# A nanobody against the strand and acidic helix of a START-like domain

The starting design is a 112-residue nanobody (VHH) that lies across a strand and a helix of a START-like domain-containing protein from Bacteroidota. All structures and binding outcomes described here are computed predictions, not measurements.

Target: MPQQMKQFELEYVLQASQKVIFDRLSNPSGLSEWFADDVNQKGKVYTFIWDGSEQQAELITKKDNRLIRFHWLDSEDEDSYFEFKIEIDALTNDLSLIITDFADEDEIEESIELWDTQIAELKHVLGI

Starting nanobody: EVQLVESGGGLVQAGGSLRLSCVASGIIVEDNYLAWYRQPPGNERDWVATIHGDTIGRADSVKGRFTVSRDNAKNTLYLQMNSLEPEDTATYYCWDRNNKIWGQGTLVTVSS

Predicted structure:
């Protein structure tokens, strides 16, 4: 059987409003502030640019202010995706950004380190 | 010298709970990237969960059932395992990514 990538999730507590966060997770201009050097969208296809190199993802699901899911078009695992989800704790009103991603077993820790770096940049851009 | 010593493994029936401990020396658990891995019989070692600073990551297969935490005063990392299934049977290892050090492992056996 082909080896499947491993699914994992990360949680980050962010001190910003739901709409402010979601605009940075879903809009090309918002994503280009922290996630990639530039982001363009044509239909359901987002093109992310890092150091002049392009990587394309298809928008799979979008639920305004709650969730956005992408699939990397060059991925060999057709069931893989990366996803941003916002959860608000009903008791504390804390906002959590839940990231779901896929990586080969031996790359999971590096993937977490990369997400930590990118979320640190998101926090920096938002002043939080 | 960095050392990681796991404990808390044992035999448990499906649906049960166990808490694993990893006592560290030579590092400060609050400062390091620490993880739990497990190796099922006859299989490769699989990542289970990570804790570093305020970041917690978990494999999808243990989401909602396993919780990683630490007690900084005891310099100890914990893995709370609930709703255990036979597939959770494995030797569980503590891992310090910063120093590339494994613990000796603790065996967890989940019977149906």
């Amino acid at each position: 059987m082909p080896q499947q990538m491993k699914q994992f999730e990360l949680e980050y507590v962010l001190q910003a409003s739901q709409k402010v966060i979601f605009d940075r997770l879903s809009n090309p201009s918002g994503l280009s502030e922290w996630f990639a050097d530039d982001v363009n969208q044509k239909g359901k296809v987002y093109t992310f640019i890092w150091d002049g190199s392009e990587q394309q993802a298809e928008l799979i699901t979008k639920k305004d202010n709650r969730l956005i899911r992408f699939h990397w078009l060059d991925s060999e695992d057709e069931d893989s995706y990366f996803e941003f989800k916002i959860e608000i704790d009903a008791l504390t009103n804390d906002l959590s950004l839940i990231i779901t991603d896929f990586a080969d077993e031996d790359e999971i820790e590096e993937s977490i380190e990369l997400w930590d770096t990118q979320i640190a940049e998101l926090k920096h851009v938002l002043g939080i | 010298e960095v050392q990681l010593v796991e404990s808390g493994g044992g035999l448990v029936q499906a649906g049960g709970s166990l808490r694993l401990s990893c006592v560290a020396s030579g590092i400060i658990v609050e400062d390091n990237y620490l993880a739990w891995y497990r190796q099922p019989p006859g299989n490769e070692r699989d990542w289970v969960a990570t804790i570093h600073g305020d970041t917690i990551g978990r494999a999808d297969s243990v989401k909602g059932r396993f919780t990683v935490s630490r007690d900084n005063a005891k310099n100890t990392l914990y893995l709370q395992m609930n709703s255990l299934e036979p597939e959770d049977t494995a030797t569980y290892y503590c891992w310090d990514r910063n120093n590339k050090i494994w613990g000796q492992g603790t065996l967890v056996t989940v019977s149906s």

Residues are numbered sequentially along each chain, not by an antibody scheme.

Along the target's strand, binder Arg58 and Asp60 form backbone hydrogen bonds with Glu9 and Gln7, while binder Arg58 and Lys63 make salt bridges to Glu9. Framework Trp47 rests on a hydrophobic patch of target Phe8, Ile108 and Ile112.

The helix presents a row of carboxylates. From CDR3, Trp95 hydrogen bonds to target Glu109, and Arg97 forms salt bridges with Glu109 and Glu113. Tyr33 of CDR1 leans on target Glu113, and Thr55 of CDR2 touches target Tyr12 and hydrogen bonds to Asp116.

Each step applies one or more swaps to the working design, the best nanobody so far, and is compared with it.

## The face of the helix

The first step, W95Y, ranks worse. Binder Tyr95 still touches target Glu109 but lacks the tryptophan's hydrogen bond, and elsewhere binder Arg58 loses its salt bridge to Glu9. A phenol can also donate a hydrogen bond, so the indole NH is probably just better placed for this carboxylate.

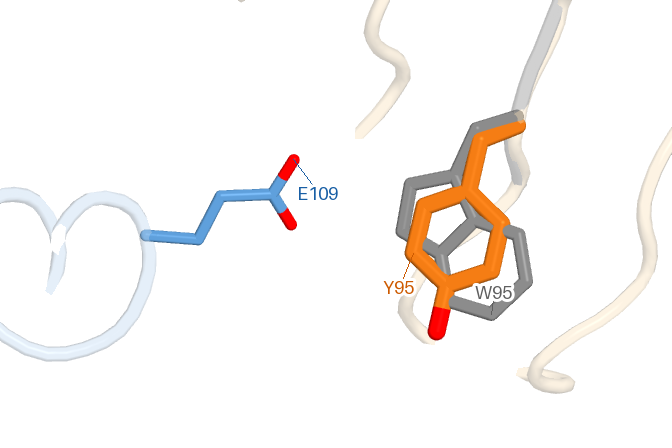
W95Y beside target Glu109, with the old side chain in gray, the new one in orange and target residues in blue. Throughout, dashed lines are the polar contacts of just the one model drawn; the description keeps to bonds found in a majority of the models.

With T50N, the design ranks far worse. Binder Thr50, in CDR2, only grazes target Ile112, and the variant cannot be placed reliably on the target. A longer, more polar amide may be hard to accommodate beside that hydrophobic side chain.

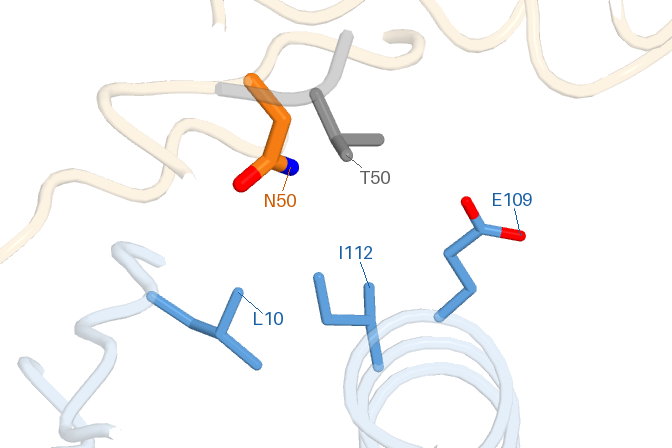
T50N with target Leu10, Glu109 and Ile112.

Y33F ranks far better and becomes the working design. Binder Tyr33 lay against target Glu113 alone, whereas Phe33 spreads over Glu109, Ile112 and Glu113. Without its hydroxyl, the ring seems to settle more fully onto the isoleucine and the aliphatic stems of the glutamates.

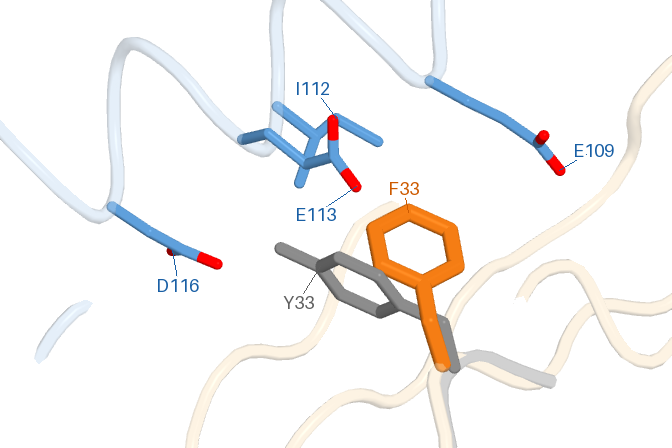
Y33F with target Glu109, Ile112, Glu113 and Asp116.

The CDR1 combination I28D/N32H/F33Y ranks worse. Binder positions 28 and 32 make no lasting contact with the target before or after, while Tyr33 keeps Ile112 and Glu113 but loses Glu109. The reduced coverage agrees with the previous step, although the other swaps could affect the loop's shape. Phe33 stays.

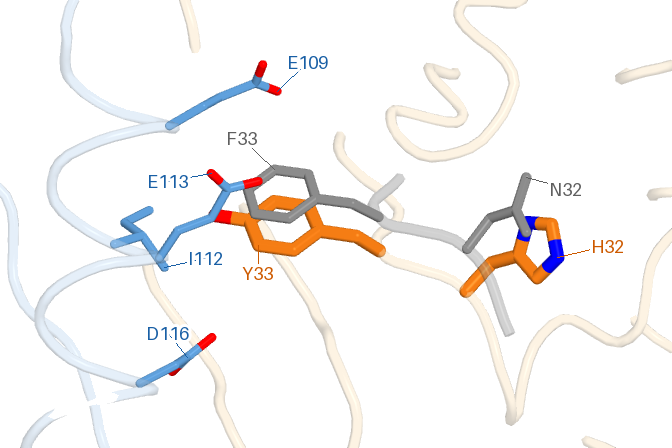
F33Y and N32H with target Glu109, Ile112, Glu113 and Asp116.

## CDR2 between strand and helix

H52N/R58K ranks better, and both swaps are carried forward. Binder Asn52 hydrogen bonds to target Asp116, as the histidine did. Lys58 keeps the backbone pairing with target Glu9, which by this stage is also Arg58's only steady contact. The unchanged contacts do not explain the gain, and neither swap can be credited alone.

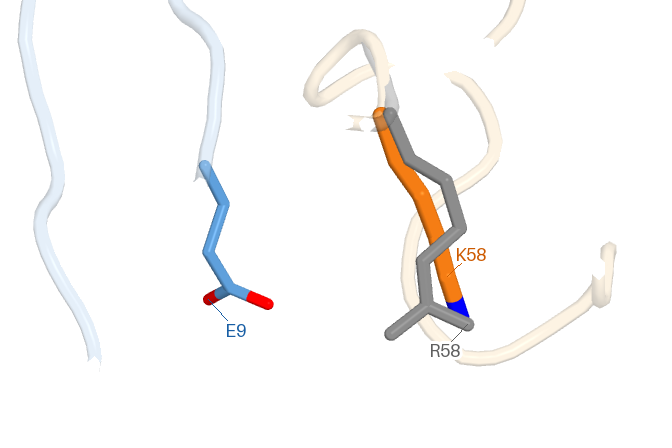
R58K beside target Glu9.

The step T50I ranks worse. In the working design, binder Thr50 now sits against target Ile112, and Ile50 does the same, so the contacts offer no clear reason. Since both the polar asparagine and the hydrophobic isoleucine fall short, threonine's compact size may be what suits this space.

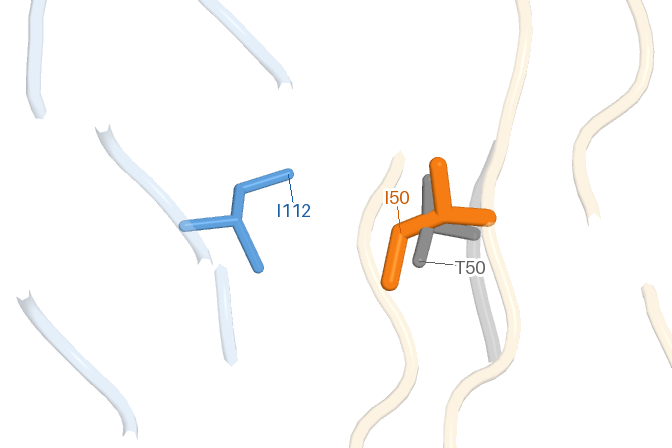
T50I beside target Ile112.

K58H/W95H also ranks worse. Binder His58 retains the backbone pairing with target Glu9 and adds side-chain contact and a hydrogen bond to it. His95, however, only brushes target Glu109, where tryptophan made a hydrogen bond. The loss echoes W95Y and may outweigh any benefit at 58, though the two effects are not separated.

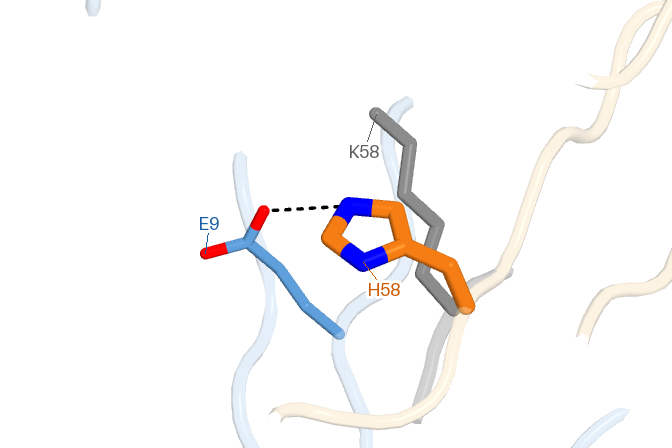
K58H beside target Glu9.

D54K leaves the ranking about the same, so the working design keeps Asp54. That aspartate makes only glancing contact with target Glu11, and the lysine finds no steady partner. A positive charge might seem attractive against so acidic a target, but here it probably points mostly into solvent.

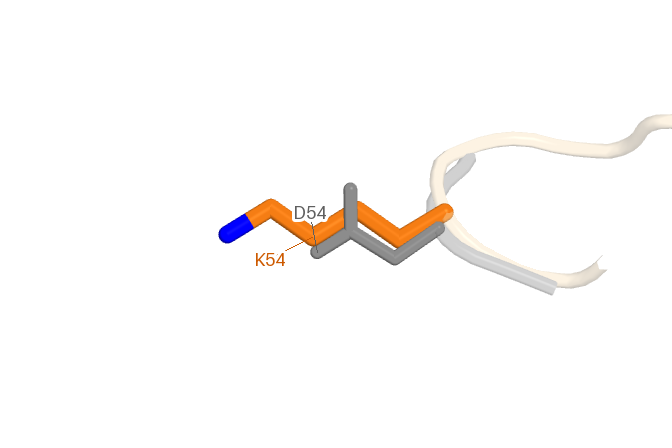
D54K, with no target residue close enough to be drawn.

Together, D54L/T55S/R97P rank worse. Binder Leu54 reaches target Asp116. Ser55 keeps the threonine's contact with Tyr12 and its hydrogen bond to Asp116, but no longer nestles against that aspartate. Pro97 touches target Glu109 and gives up the arginine's salt bridges to Glu109 and Glu113. Those lost charge pairs are a plausible cause, though any of the swaps could contribute.

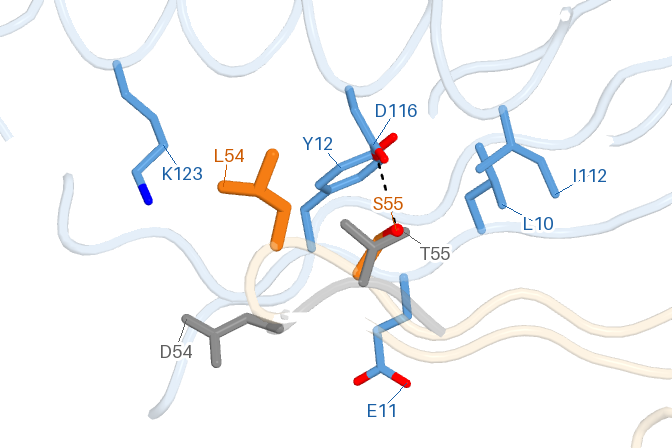
T55S and D54L with target Leu10, Glu11, Tyr12, Ile112, Asp116 and Lys123.

## The loops around Glu109 and Asp116

F33I/G57D/R97P ranks far worse, and its placement on the target is too uncertain to assign contacts. The swaps remove the binder's ring and its arginine from the helix. They also put a carboxylate where Gly57 skims target Glu9 and Leu10, which could bring both crowding and repulsion. The blame cannot be divided among them.

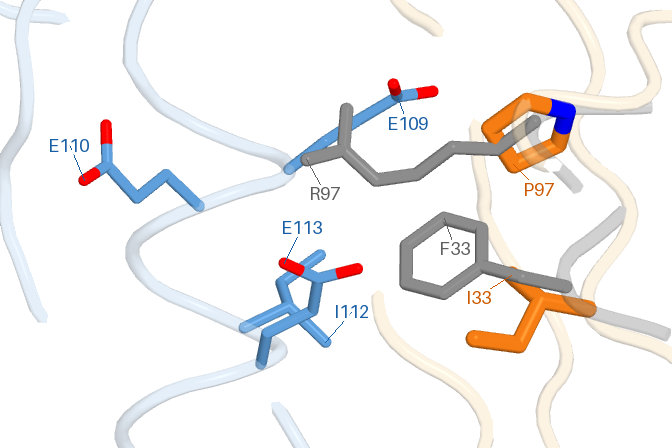
R97P and F33I with target Glu109, Glu110, Ile112 and Glu113, the variant laid onto the earlier design's pose.

The step F33Y/D54Y/I56K ranks better, and all three swaps enter the working design. This time binder Tyr33 covers target Glu109, Ile112 and Glu113, as phenylalanine did, and also hydrogen bonds to the backbone of Glu109. Tyr54 lies against target Asp116, while Lys56 preserves the isoleucine's backbone pairing with target Glu11. Binder Thr55 trades its contacts with Asp116 for a hydrogen bond to the Glu11 backbone.

Tyrosine at 33 thus behaves differently among new neighbours. The altered CDR2 may seat the binder so that the hydroxyl finds a partner, but this step cannot show which swap matters most.

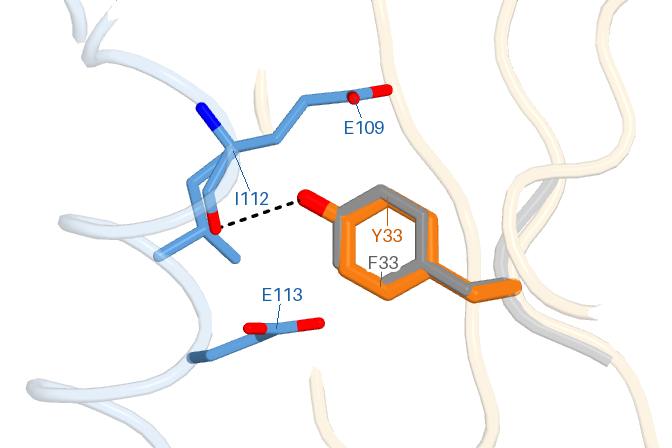
F33Y with target Glu109, Ile112 and Glu113.

Y54K ranks far worse. Binder Lys54 leaves target Asp116 and merely skims Glu11, and the hydrogen bonds from binder Tyr33 and Thr55 to the target backbone both disappear. Lysine and aspartate were about equal here earlier, so the drop suggests that the tyrosine ring matters more than charge, perhaps by bracing the arrangement that supports those bonds.

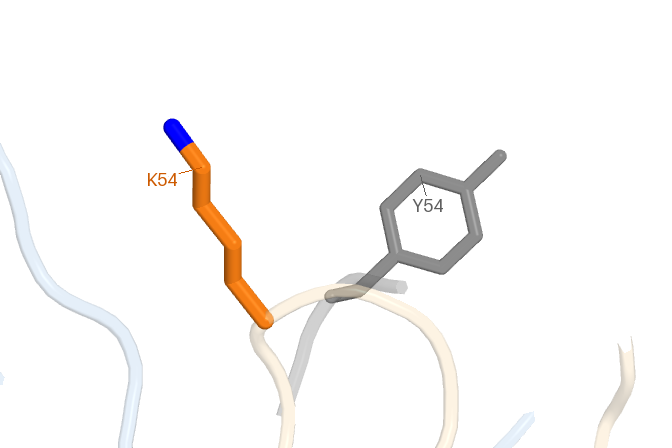
Y54K, with the old binder laid onto the new pose and no target residue close enough to be drawn.

## CDR3 and the inner face of CDR2

With Y54D/W95S/R97K, the nanobody ranks far worse and has no dependable binding position. The binder loses the ring on target Asp116 and the indole that bonds to Glu109. Lys97 keeps a positive charge but lacks arginine's broad guanidinium group, which can span neighbouring carboxylates. Several helix contacts are disturbed at once, so lysine itself cannot be judged.

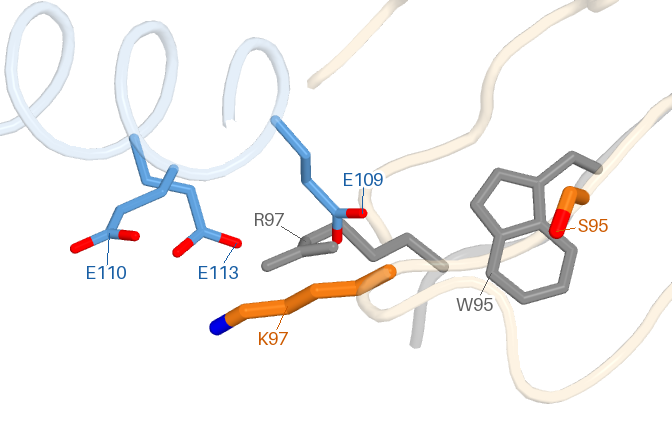
R97K and W95S with target Glu109, Glu110 and Glu113.

T55L/K58N ranks far worse as well, with no trustworthy model of the complex. Binder Thr55 had touched target Tyr12 and bonded to the Glu11 backbone, whereas leucine is bulkier and has no hydroxyl. Asn58 could in principle keep the backbone pairing with target Glu9. Suspicion therefore leans toward position 55, without proof.

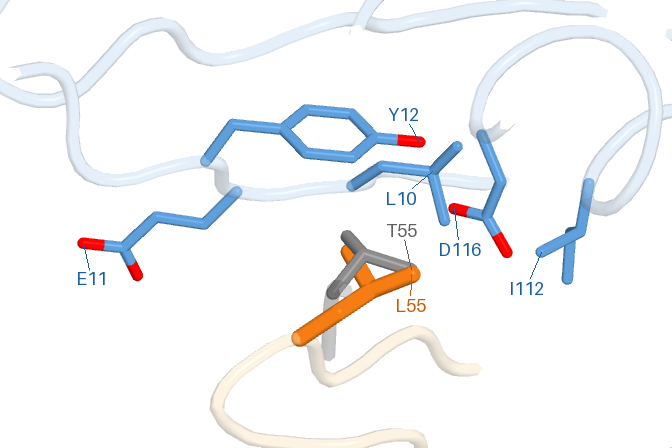
T55L with target Leu10, Glu11, Tyr12, Ile112 and Asp116.

The single swap R97M ranks far worse. Binder Met97 touches target Glu109, but both salt bridges and the contact with Glu113 are gone. Binder Trp95 moves into closer contact with Glu109, while Tyr33 and framework Tyr37 stop resting on it and Tyr33 loses its hydrogen bond. Methionine is long and flexible like arginine, so the result points to the charged tip as an anchor for this whole cluster.

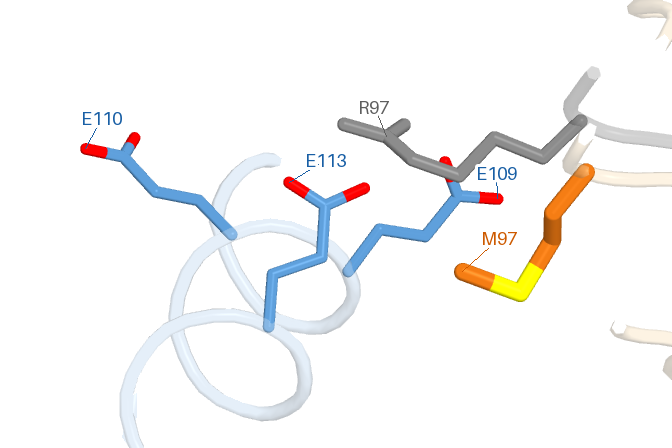
R97M with target Glu109, Glu110 and Glu113.

A35V/N52F/G57N ranks far worse and yields no convincing placement. Binder Ala35 lies just within reach of target Glu109, Gly57 is close to the strand, and Asn52 hydrogen bonds to target Asp116. Every swap adds bulk, and phenylalanine cannot make that hydrogen bond. Crowding is a reasonable guess, though no single position is shown to be responsible.

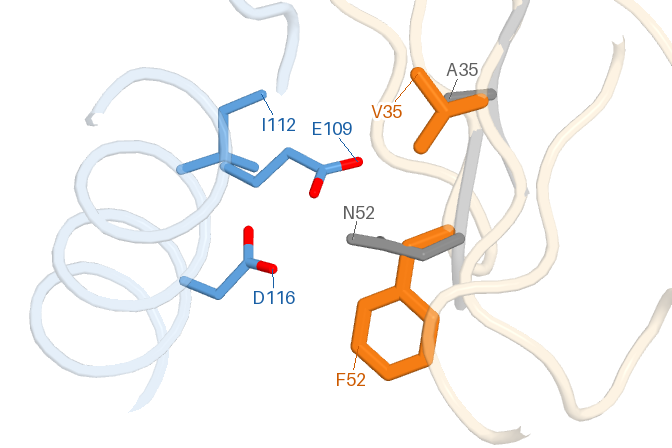
N52F and A35V with target Glu109, Ile112 and Asp116, the variant laid onto the earlier design's pose.

## The assembled interface

The best design overall is the one produced by F33Y/D54Y/I56K. It ranks far better than the start, and its predicted interface is confident. It differs from the start by H52N/D54Y/I56K/R58K, since position 33 has returned to tyrosine.

Final nanobody: EVQLVESGGGLVQAGGSLRLSCVASGIIVEDNYLAWYRQPPGNERDWVATINGYTKGKADSVKGRFTVSRDNAKNTLYLQMNSLEPEDTATYYCWDRNNKIWGQGTLVTVSS

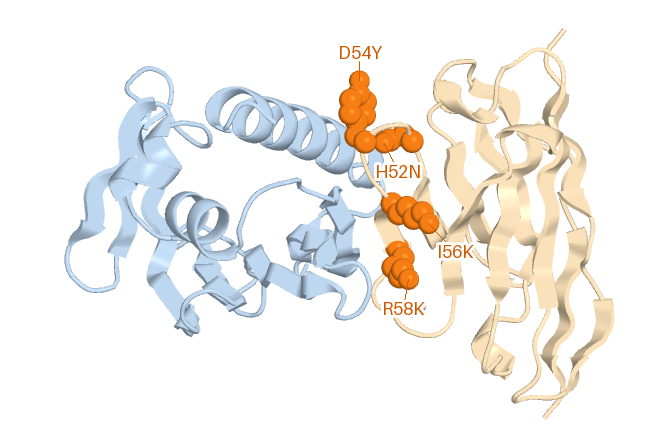
The whole final complex, with the target in pale blue, the binder in pale orange and the side chains that differ from the start as orange spheres.

## What this target asks of a binder

On the helix, the predictions favor a positive charge and well-placed hydrogen-bond donors. Binder Arg97 bridges target Glu109 and Glu113, Trp95 and Tyr37 bond to Glu109, and Asn52 bonds to Asp116. They also favor an aromatic ring at 33 that covers Glu109, Ile112 and Glu113. Phenylalanine does so with the original CDR2, and tyrosine does so in the final setting, where Tyr54 rests on Asp116.

On the strand, recognition is largely through the backbone, with binder positions 56, 58 and 60 pairing with target Glu11, Glu9 and Gln7. Binder Lys63 adds a salt bridge to Glu9, and Trp47 covers the hydrophobic patch between strand and helix. Positions 47, 60 and 63 are never varied, so their importance is inferred from the models alone.

The predictions disfavor an uncharged residue at 97, a smaller ring at 95, asparagine or isoleucine in place of Thr50, and lysine in place of Tyr54. On the weaker evidence of combined swaps, they also favor keeping 35, 55 and 57 small. Despite the target's acidity, added positive charge is not enough by itself, and appears to help where it can reach a carboxylate.